Interviewer: Which surface does this antibody Fv cover on its target, an acylphosphatase from Bacillota? Here are the sequences.

Target: MERNHLIVHGRVQGVGFRASAKQIADELDITGWAKNKSDGTVEIDAEGEGRQLKQFIDKINEGPTPFAKVQALDITEKEVTNSYDSFRTI

Starting design: VH: EVQLVQSGAEVKKPGSSVKVSCKASGGSSKYYAISWVRQAPGQGLEWMGGIGTYSDTANYAQKFQGRVTITADESTSTAYMELSSLRSEDTAVYYCAREDFNPDNNYPSWGQGTLVTVSS VL: NFMLTQPHSVSESPGKTVTISCTRSSGSIGENPVYWYQQRPGSAPTTVIYRNNQRPSGVPDRFSGSIDSSSNSASLTISGLKTEDEADYYCQSQEFSTSYMVFGGGTKLTVL

In silico complex, binder last:
């Protein structure tokens, strides 16, 4: 179990990004949340097994929808909380 | 800050291969990308390819597709670039550049460069 | 695929301001982050601007970066020029969908 906090930069709001991130997270058994920030970025807190979490990040980095354009990704490794039972858009 | 130390200069014959290493120290992130960039004498910077630790797949410039292999060994914090079928125009300084996906330092740090000379 | 075009050389006097342009041939300059590298003779490049306009720690605030969508270009601006700023400068952008990185041809800055 690992946890990563992500800040996703680019054209990532209003393009179905959080909904697609949730679909990917559910497929990979990732828990946590995705949130739009006022600065135009998407904030993600993601918890899951190391290999699946790596795959989740890879898919986010590729741009999870045809309308999204990921320009940069900031990742901070954090201690596992074990406080999530699903992945939510908030 | 991440420090990158590359393997030493090499002299090669046409048709042979070279493998350049790039060892990182001081980096703490599990998530980073390594790019390989070369510079022929008196010329500009030319991207060859790169690899990120969040993916098992390297990406290559079309010019080098089929001749270059880029790998990373996380256990030794070392990335490698192997260029095969060497020609005289491959004479250049080869740089590695590493970008940690740390929010404060998400920009490339550069190795010192490795001169590869291809001569008959 | 796209190209980044820089002037071959620029020069300016100490204490003055210089701007180095970086024009993208196709696609929008604003779609991908732009980086600027300084390379002194015999040395490896160093990053002076990342993500269009951010400075690494230790880079003086007289270095700044900007994007101009109307000319489809990025610019590196160096104010209060010092003789130590004499170097080659490269812009770099990335087509994110392919991870393909493109460097400009480089600009030699001379401080007279």
């Amino acid at each position: 179990m690992e946890r990563n906090h992500l800040i996703v930069h680019g054209r990532v709001q209003g393009v179905g990004f959080r909904a697609s991130a949730k679909q990917i997270a559910d497929e990979l058994d990732i828990t946590g949340w995705a949130k739009n920030k006022s600065d135009g970025t998407v904030e993600i807190d993601a918890e899951g097994e190391g290999r699946q979490l790596k795959q989740f990040i890879d898919k986010i980095n590729e741009g999870p929808t045809p309308f999204a354009k990921v320009q940069a990704l900031d990742i901070t490794e954090k201690e596992v909380t074990n406080s999530y039972d699903s992945f939510r858009t908030i | 800050e991440v420090q990158l130390v590359q393997s030493g200069a090499e002299v090669k014959k046409p048709g042979s291969s070279v493998k350049v290493s790039c060892k990182a120290s001081g980096g703490s992130s599990k998530y980073y990308a390594i790019s390989w960039v070369r510079q022929a004498p008196g010329q500009g910077l030319e991207w060859m390819g790169g690899i990120g630790t969040y993916s098992d797949t390297a990406n290559y410039a079309q010019k080098f597709q089929g001749r270059v292999t880029i790998t990373a060994d996380e256990s030794t914090s070392t990335a490698y670039m192997e260029l095969s079928s060497l020609r005289s125009e491959d004479t250049a300084v080869y740089y590695c550049a590493r970008e940690d996906f740390n929010p404060d330092n998400n920009y490339p740090s550069w190795g010192q460069g490795t001169l590869v000379t291809v001569s008959s | 695929n796209f190209m980044l075009t820089q002037p071959h050389s620029v020069s300016e006097s100490p204490g003055k301001t210089v701007t180095i342009s970086c024009t993208r041939s196709s696609g929008s300059i604003g779609e991908n982050p732009v980086y600027w590298y300084q390379q002194r003779p015999g040395s490896a490049p160093t990053t002076v601007i990342y993500r269009n306009n951010q400075r690494p720690s230790g880079v003086p605030d007289r270095f700044s970066g900007s994007i101009d969508s109307s000319s489809n270009s990025a610019s590196l601006t160096i104010s209060g020029l010092k003789t130590e700023d004499e170097a080659d400068y490269y812009c770099q952008s990335q087509e994110f969908s392919t991870s393909y990185m493109v460097f400009g041809g480089g600009t030699k800055l001379t401080v007279l």

Designer: It lies along the target strand running through Q71 to E77, and reaches E2 and N4 on another strand and K54, I57 and N61 on a helix. Antibody residues are marked heavy or light, and unmarked ones belong to the target. Numbering is sequential along each chain. However plausible they seem, these structures and binding effects are all predictions, not measurements.

Interviewer: Each step is compared with the best design so far, the reference. What does heavy Y31H, in CDR-H1, do?

Designer: It is computed to be strongly unfavorable. The tyrosine hydrogen-bonds to target N4 and rests against N4, I57 and I75. With histidine, the antibody cannot be placed reliably. Perhaps the smaller, more polar ring covers the isoleucines poorly.

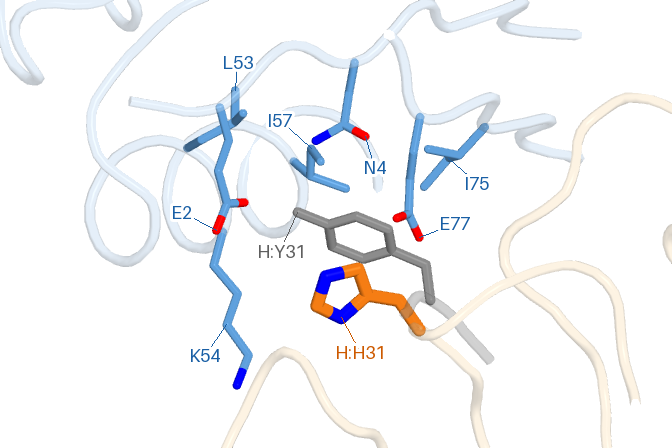
Heavy Y31H is overlaid on the reference pose, with the old side chain gray, the new one orange, and target residues including N4, I57 and I75 blue. The close-ups each come from a single predicted structure, whose polar contacts are dashed; the text follows the consensus of the predictions, so the two can differ.

Interviewer: And light P33Y, in CDR-L1?

Designer: This mutation is computed to be strongly favorable, and the variant becomes the reference. Proline lies against target Q71 alone. Tyrosine keeps that contact, extends over A72 and H9, and hydrogen-bonds to H9, so its ring and hydroxyl seem to use surface that proline cannot reach. Light S97 also gains a backbone hydrogen bond to N61.

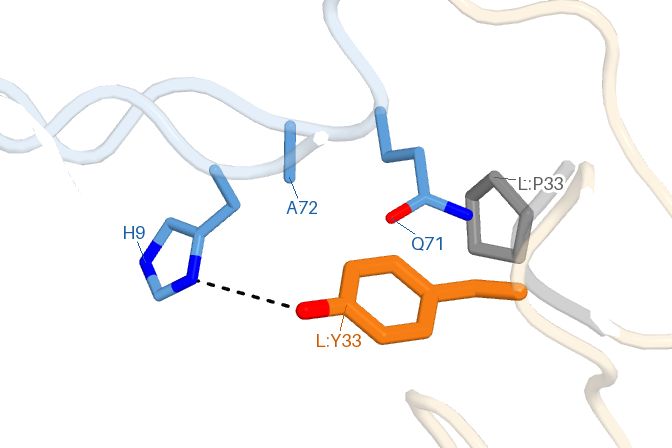
Light P33Y is shown with target H9, Q71 and A72.

Interviewer: What about heavy G52F, in CDR-H2?

Designer: It is computed to be favorable and is carried forward. Glycine makes no lasting contact, whereas phenylalanine meets N61 on the target helix, probably filling an empty space. Nearby, heavy Y31 now reaches E77 and heavy Y54 reaches K54.

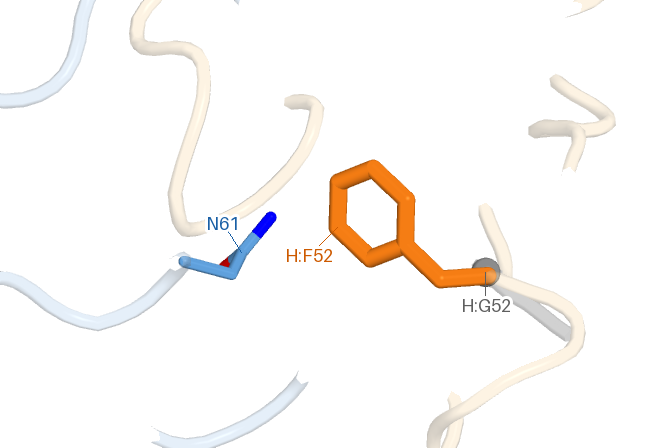
Heavy G52F is shown beside target N61.

Interviewer: How does heavy F101I fare in CDR-H3?

Designer: That step is computed to be unfavorable. Both residues lie against target I75 and share a backbone-to-backbone hydrogen bond with it, and isoleucine even adds contact with L73. The contacts don't explain the decline, but phenylalanine stays.

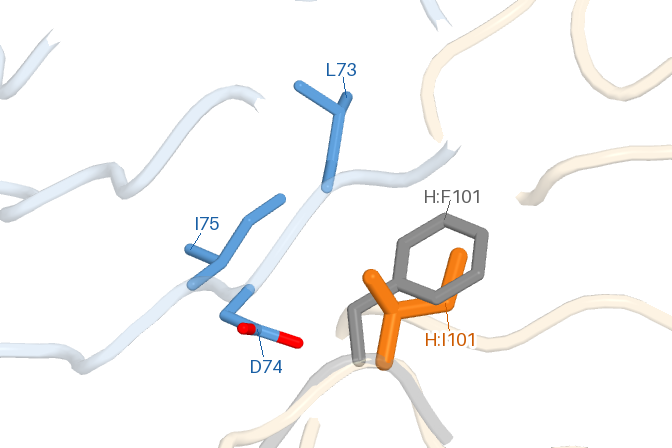
Heavy F101I appears with target L73, D74 and I75.

Interviewer: What happens with light G30Y, in CDR-L1?

Designer: The computed effect is neutral, so the reference keeps glycine. Either residue hydrogen-bonds to target Q71 through its own backbone, and the added ring finds no partner.

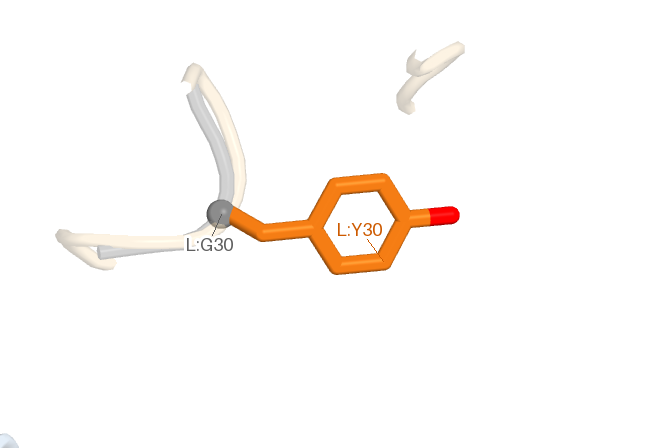
Light G30Y is shown with no target residue near enough to draw.

Interviewer: And heavy Y54N, in CDR-H2?

Designer: It is computed to be strongly unfavorable. Tyrosine spreads across the target helix, over K54, I57, D58 and N61, and hydrogen-bonds to N61. The asparagine variant has no dependable predicted placement. An amide can form hydrogen bonds, but this one is probably too short to span that surface.

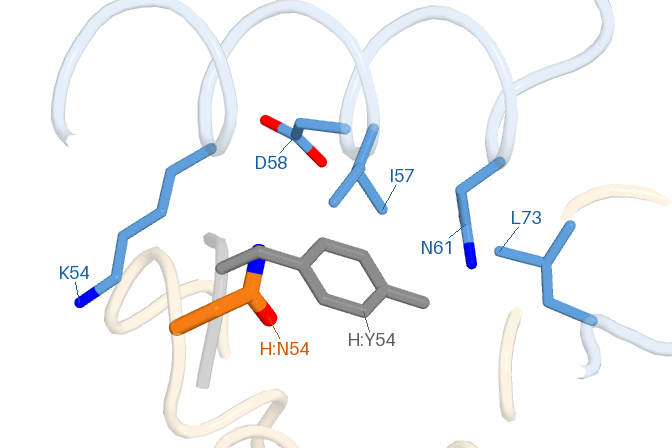
Heavy Y54N is laid onto the reference pose beside target K54, I57, D58 and N61.

Interviewer: Back in CDR-H1, what does heavy Y31T give?

Designer: Threonine is computed to be strongly unfavorable. In the reference, tyrosine hydrogen-bonds to target N4 and covers N4, I57, I75 and E77. With threonine, as with histidine, the antibody's position becomes uncertain. Neither a hydroxyl nor a smaller ring appears to be enough.

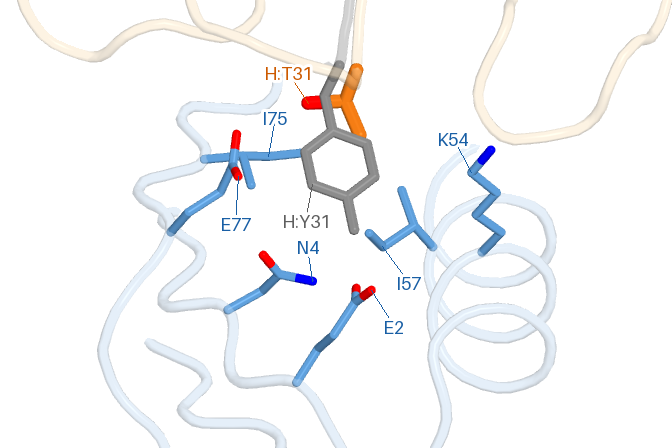
Heavy Y31T is overlaid on the reference pose with target N4, I57, I75 and E77.

Interviewer: What about heavy Y54D?

Designer: This too is computed to be strongly unfavorable, and no trustworthy arrangement of the complex emerges. Like asparagine, aspartate lacks the ring that lies along the helix from K54 to N61. Repulsion from target D58 could contribute, but neutral asparagine also fares badly, so lost reach is the likelier shared cause.

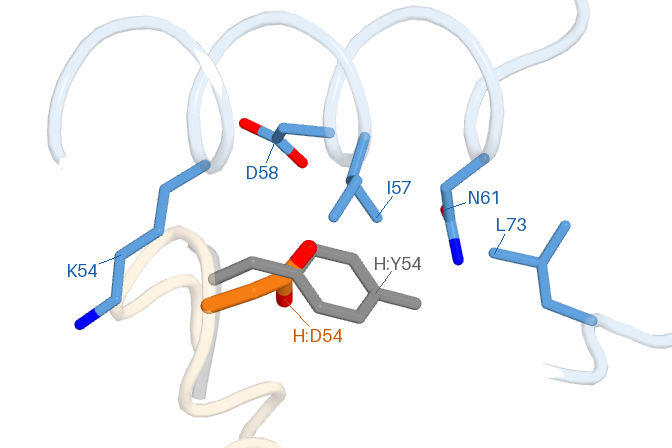
Heavy Y54D is set on the reference pose near target K54, I57, D58 and N61.

Interviewer: And next door, heavy T53S?

Designer: Serine is computed to be favorable and enters the reference. Both residues only graze target K54, though heavy F101 gains contact with L73. Removing a methyl group might let the loops settle differently, but the local contacts offer no clear explanation.

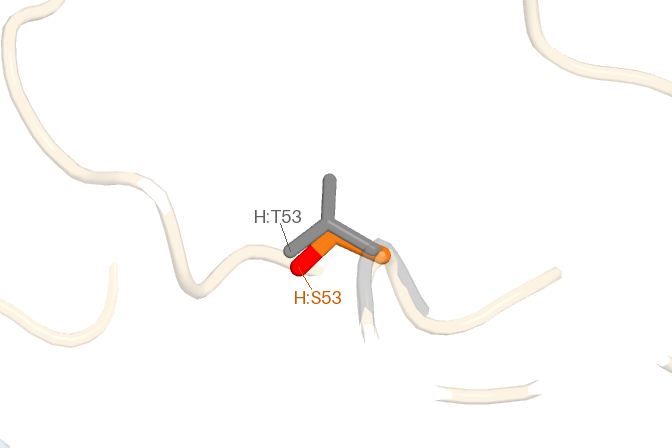
Heavy T53S is shown with no target residue within drawing distance.

Interviewer: How does light Y33E compare?

Designer: It is computed to be unfavorable. Glutamate still lies against target Q71, but gives up A72 and H9, including the hydrogen bond. Heavy F101 also loses L73. Glutamate thus covers only what proline does, which suggests that tyrosine's value lies in its wider reach.

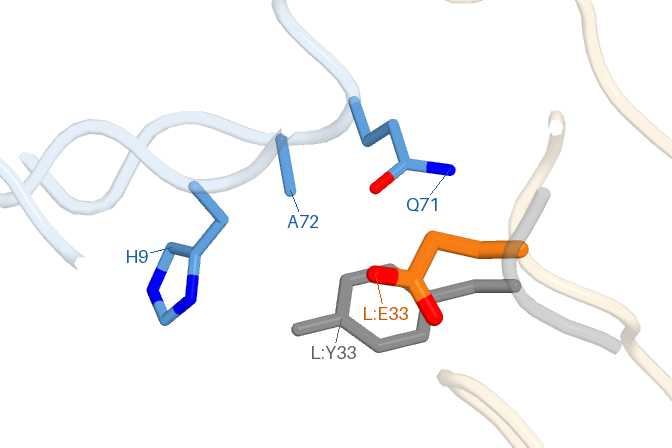
Light Y33E appears beside target H9, Q71 and A72.

Interviewer: What does light F96Y do in CDR-L3?

Designer: The added hydroxyl is computed to be unfavorable. Either ring sits between helix and strand, against target N61, V70, Q71, A72 and L73, and tyrosine adds a hydrogen bond to the L73 backbone. However, heavy F52 loses N61, heavy F101 loses L73, and light Y33 no longer rests against H9. Making room for the new bond may disturb the surrounding fit.

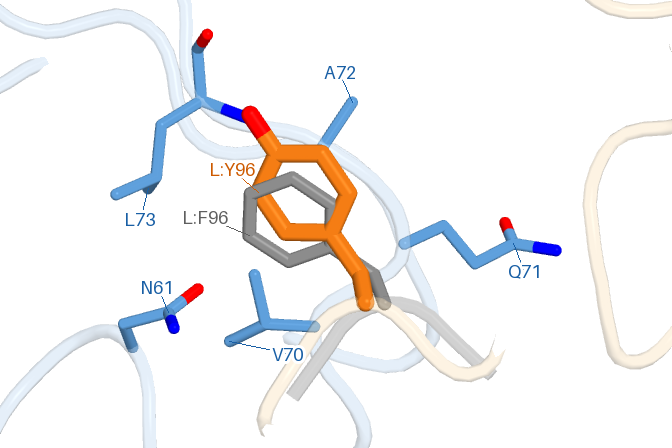
Light F96Y is shown among target N61, V70, Q71, A72 and L73.

Interviewer: And heavy N102D, in CDR-H3?

Designer: That mutation is computed to be strongly unfavorable, although both side chains merely brush target I75. The differences lie elsewhere: heavy K30 loses its backbone hydrogen bond to E77, heavy Y31 trades E77 for K54, and heavy Y54 loses I57. A negative charge may be unwelcome near a strand bearing D74 and E77, but no direct contact establishes that.

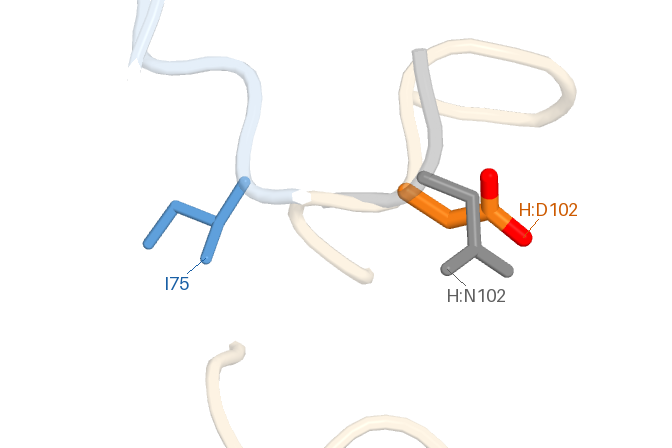
Heavy N102D is shown next to target I75.

Interviewer: What about light R51T, in CDR-L2?

Designer: It is computed to be unfavorable. Arginine forms a salt bridge with target D74, while threonine has no consistent contact. The exposed acid presumably needs a partner that is both long and positively charged.

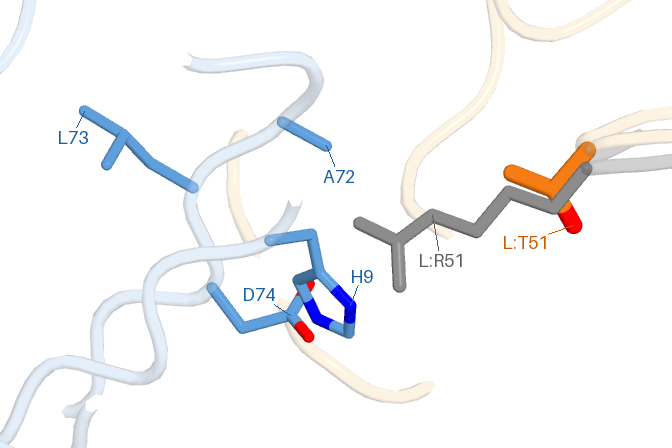
Light R51T appears with target H9, A72, L73 and D74.

Interviewer: How does light N32H fare in CDR-L1?

Designer: It is computed to be about neutral, so asparagine stays. Asparagine skims target K69 and Q71, and histidine skims only Q71. Light Y33 loses its hydrogen bond to H9 without evident cost, hinting that its ring matters more than that bond.

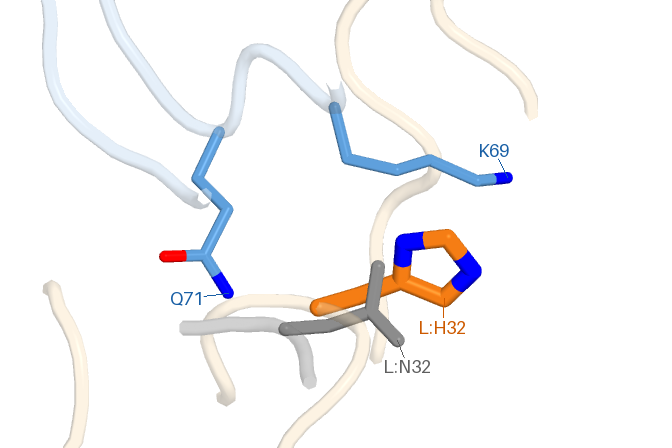
Light N32H is shown near target K69 and Q71.

Interviewer: What happens with heavy Y54H?

Designer: Histidine is computed to be strongly unfavorable. It still lies over target K54, I57 and D58, but loses both the packing and the hydrogen bond at N61. Heavy Y31 also loses E77, and heavy F101 loses L73. Together with asparagine and aspartate, this suggests that the position needs tyrosine's full length.

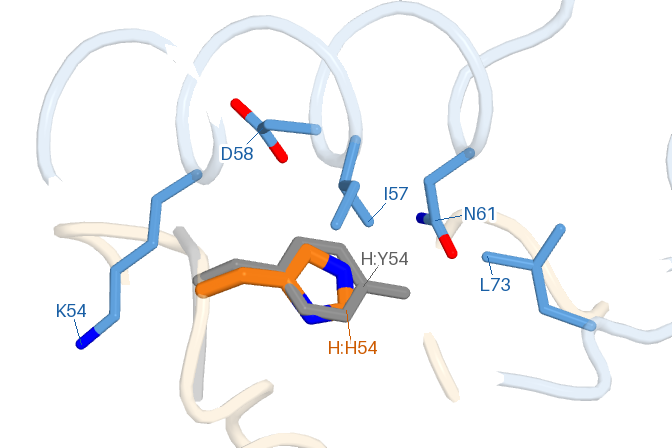
Heavy Y54H is shown with target K54, I57, D58 and N61.

Interviewer: And light G30Y, now that the reference carries heavy T53S?

Designer: Again the computed effect is neutral, and glycine remains. The backbone hydrogen bond to target Q71 persists with either residue, as expected for a contact that needs no side chain.

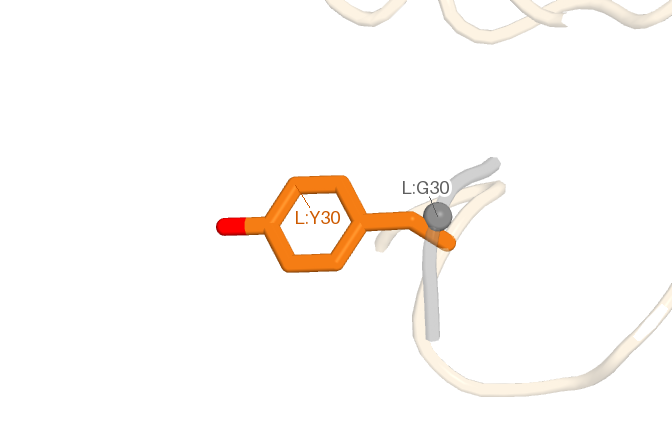
Light G30Y appears with no target residue close enough to include.

Interviewer: What does heavy S55I do in CDR-H2?

Designer: This step is computed to be unfavorable. Serine hardly reaches target D58. Isoleucine presses against it, while heavy F52 loses N61. A hydrophobic group beside a carboxylate is probably a poor exchange for that aromatic contact.

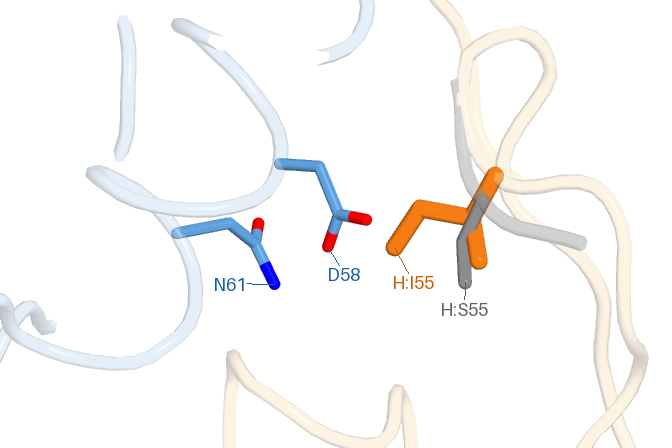
Heavy S55I is shown beside target D58 and N61.

Interviewer: And heavy F52I?

Designer: Isoleucine is computed to be unfavorable. Phenylalanine rests against target N61, which isoleucine only brushes. Light S97 gains packing against N61, but heavy F101 loses L73. A broad, flat ring seems to fill this space better than either a branched side chain or glycine.

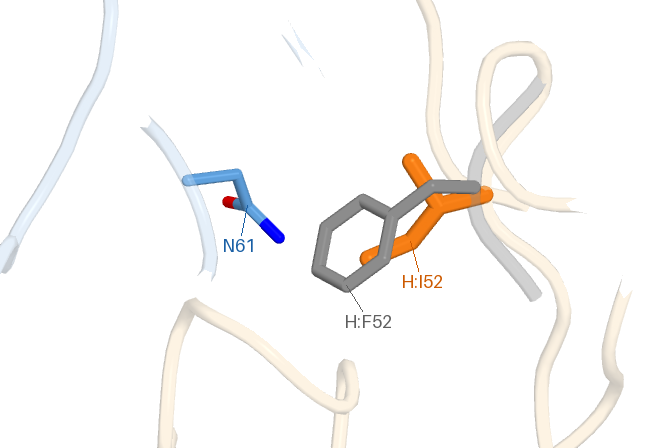
Heavy F52I appears next to target N61.

Interviewer: Which design comes out best overall?

Designer: The one carrying light P33Y, heavy G52F and heavy T53S. Relative to the start, that combination is computed to be strongly favorable, and its interface is predicted with confidence.

Final design: VH: EVQLVQSGAEVKKPGSSVKVSCKASGGSSKYYAISWVRQAPGQGLEWMGGIFSYSDTANYAQKFQGRVTITADESTSTAYMELSSLRSEDTAVYYCAREDFNPDNNYPSWGQGTLVTVSS VL: NFMLTQPHSVSESPGKTVTISCTRSSGSIGENYVYWYQQRPGSAPTTVIYRNNQRPSGVPDRFSGSIDSSSNSASLTISGLKTEDEADYYCQSQEFSTSYMVFGGGTKLTVL

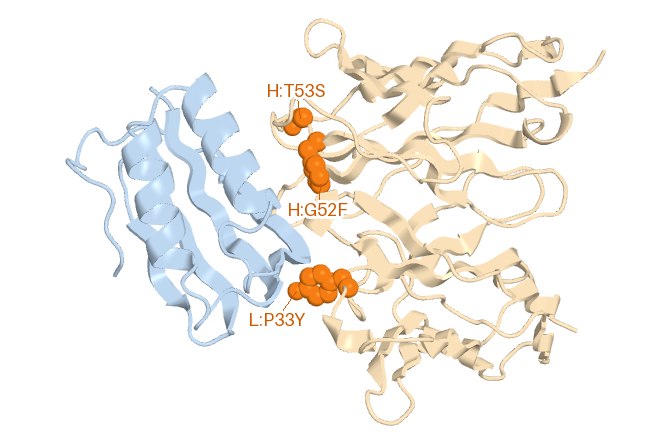
The whole final complex is shown with the target pale blue, the antibody pale orange, and side chains that differ from the start as orange spheres.

Interviewer: So what does this target want from a binder?

Designer: The predictions favor large aromatic side chains across its helix and strands. Tyrosine matters especially at heavy 31, over N4, I57 and I75, at heavy 54, along the helix to N61, and at light 33, over H9, Q71 and A72. Phenylalanine is preferred to isoleucine at heavy 52 and heavy 101, and to tyrosine at light 96. Serine is preferred to threonine at heavy 53.

They also favor a positive partner for target D74, supplied by light R51. The final model includes further salt bridges, from heavy K30 to E2 and from heavy E74, in the framework, to K54, as well as hydrogen bonds from heavy N106 to L73 and D74, though no mutation tests those directly.

The predictions argue against shortening the key tyrosines, placing an acid at heavy 102, or adding a branched hydrophobic group at heavy 55. Extra bulk at light 30 brings no computed benefit, and even a new hydrogen bond can be a poor trade when the packing around it suffers.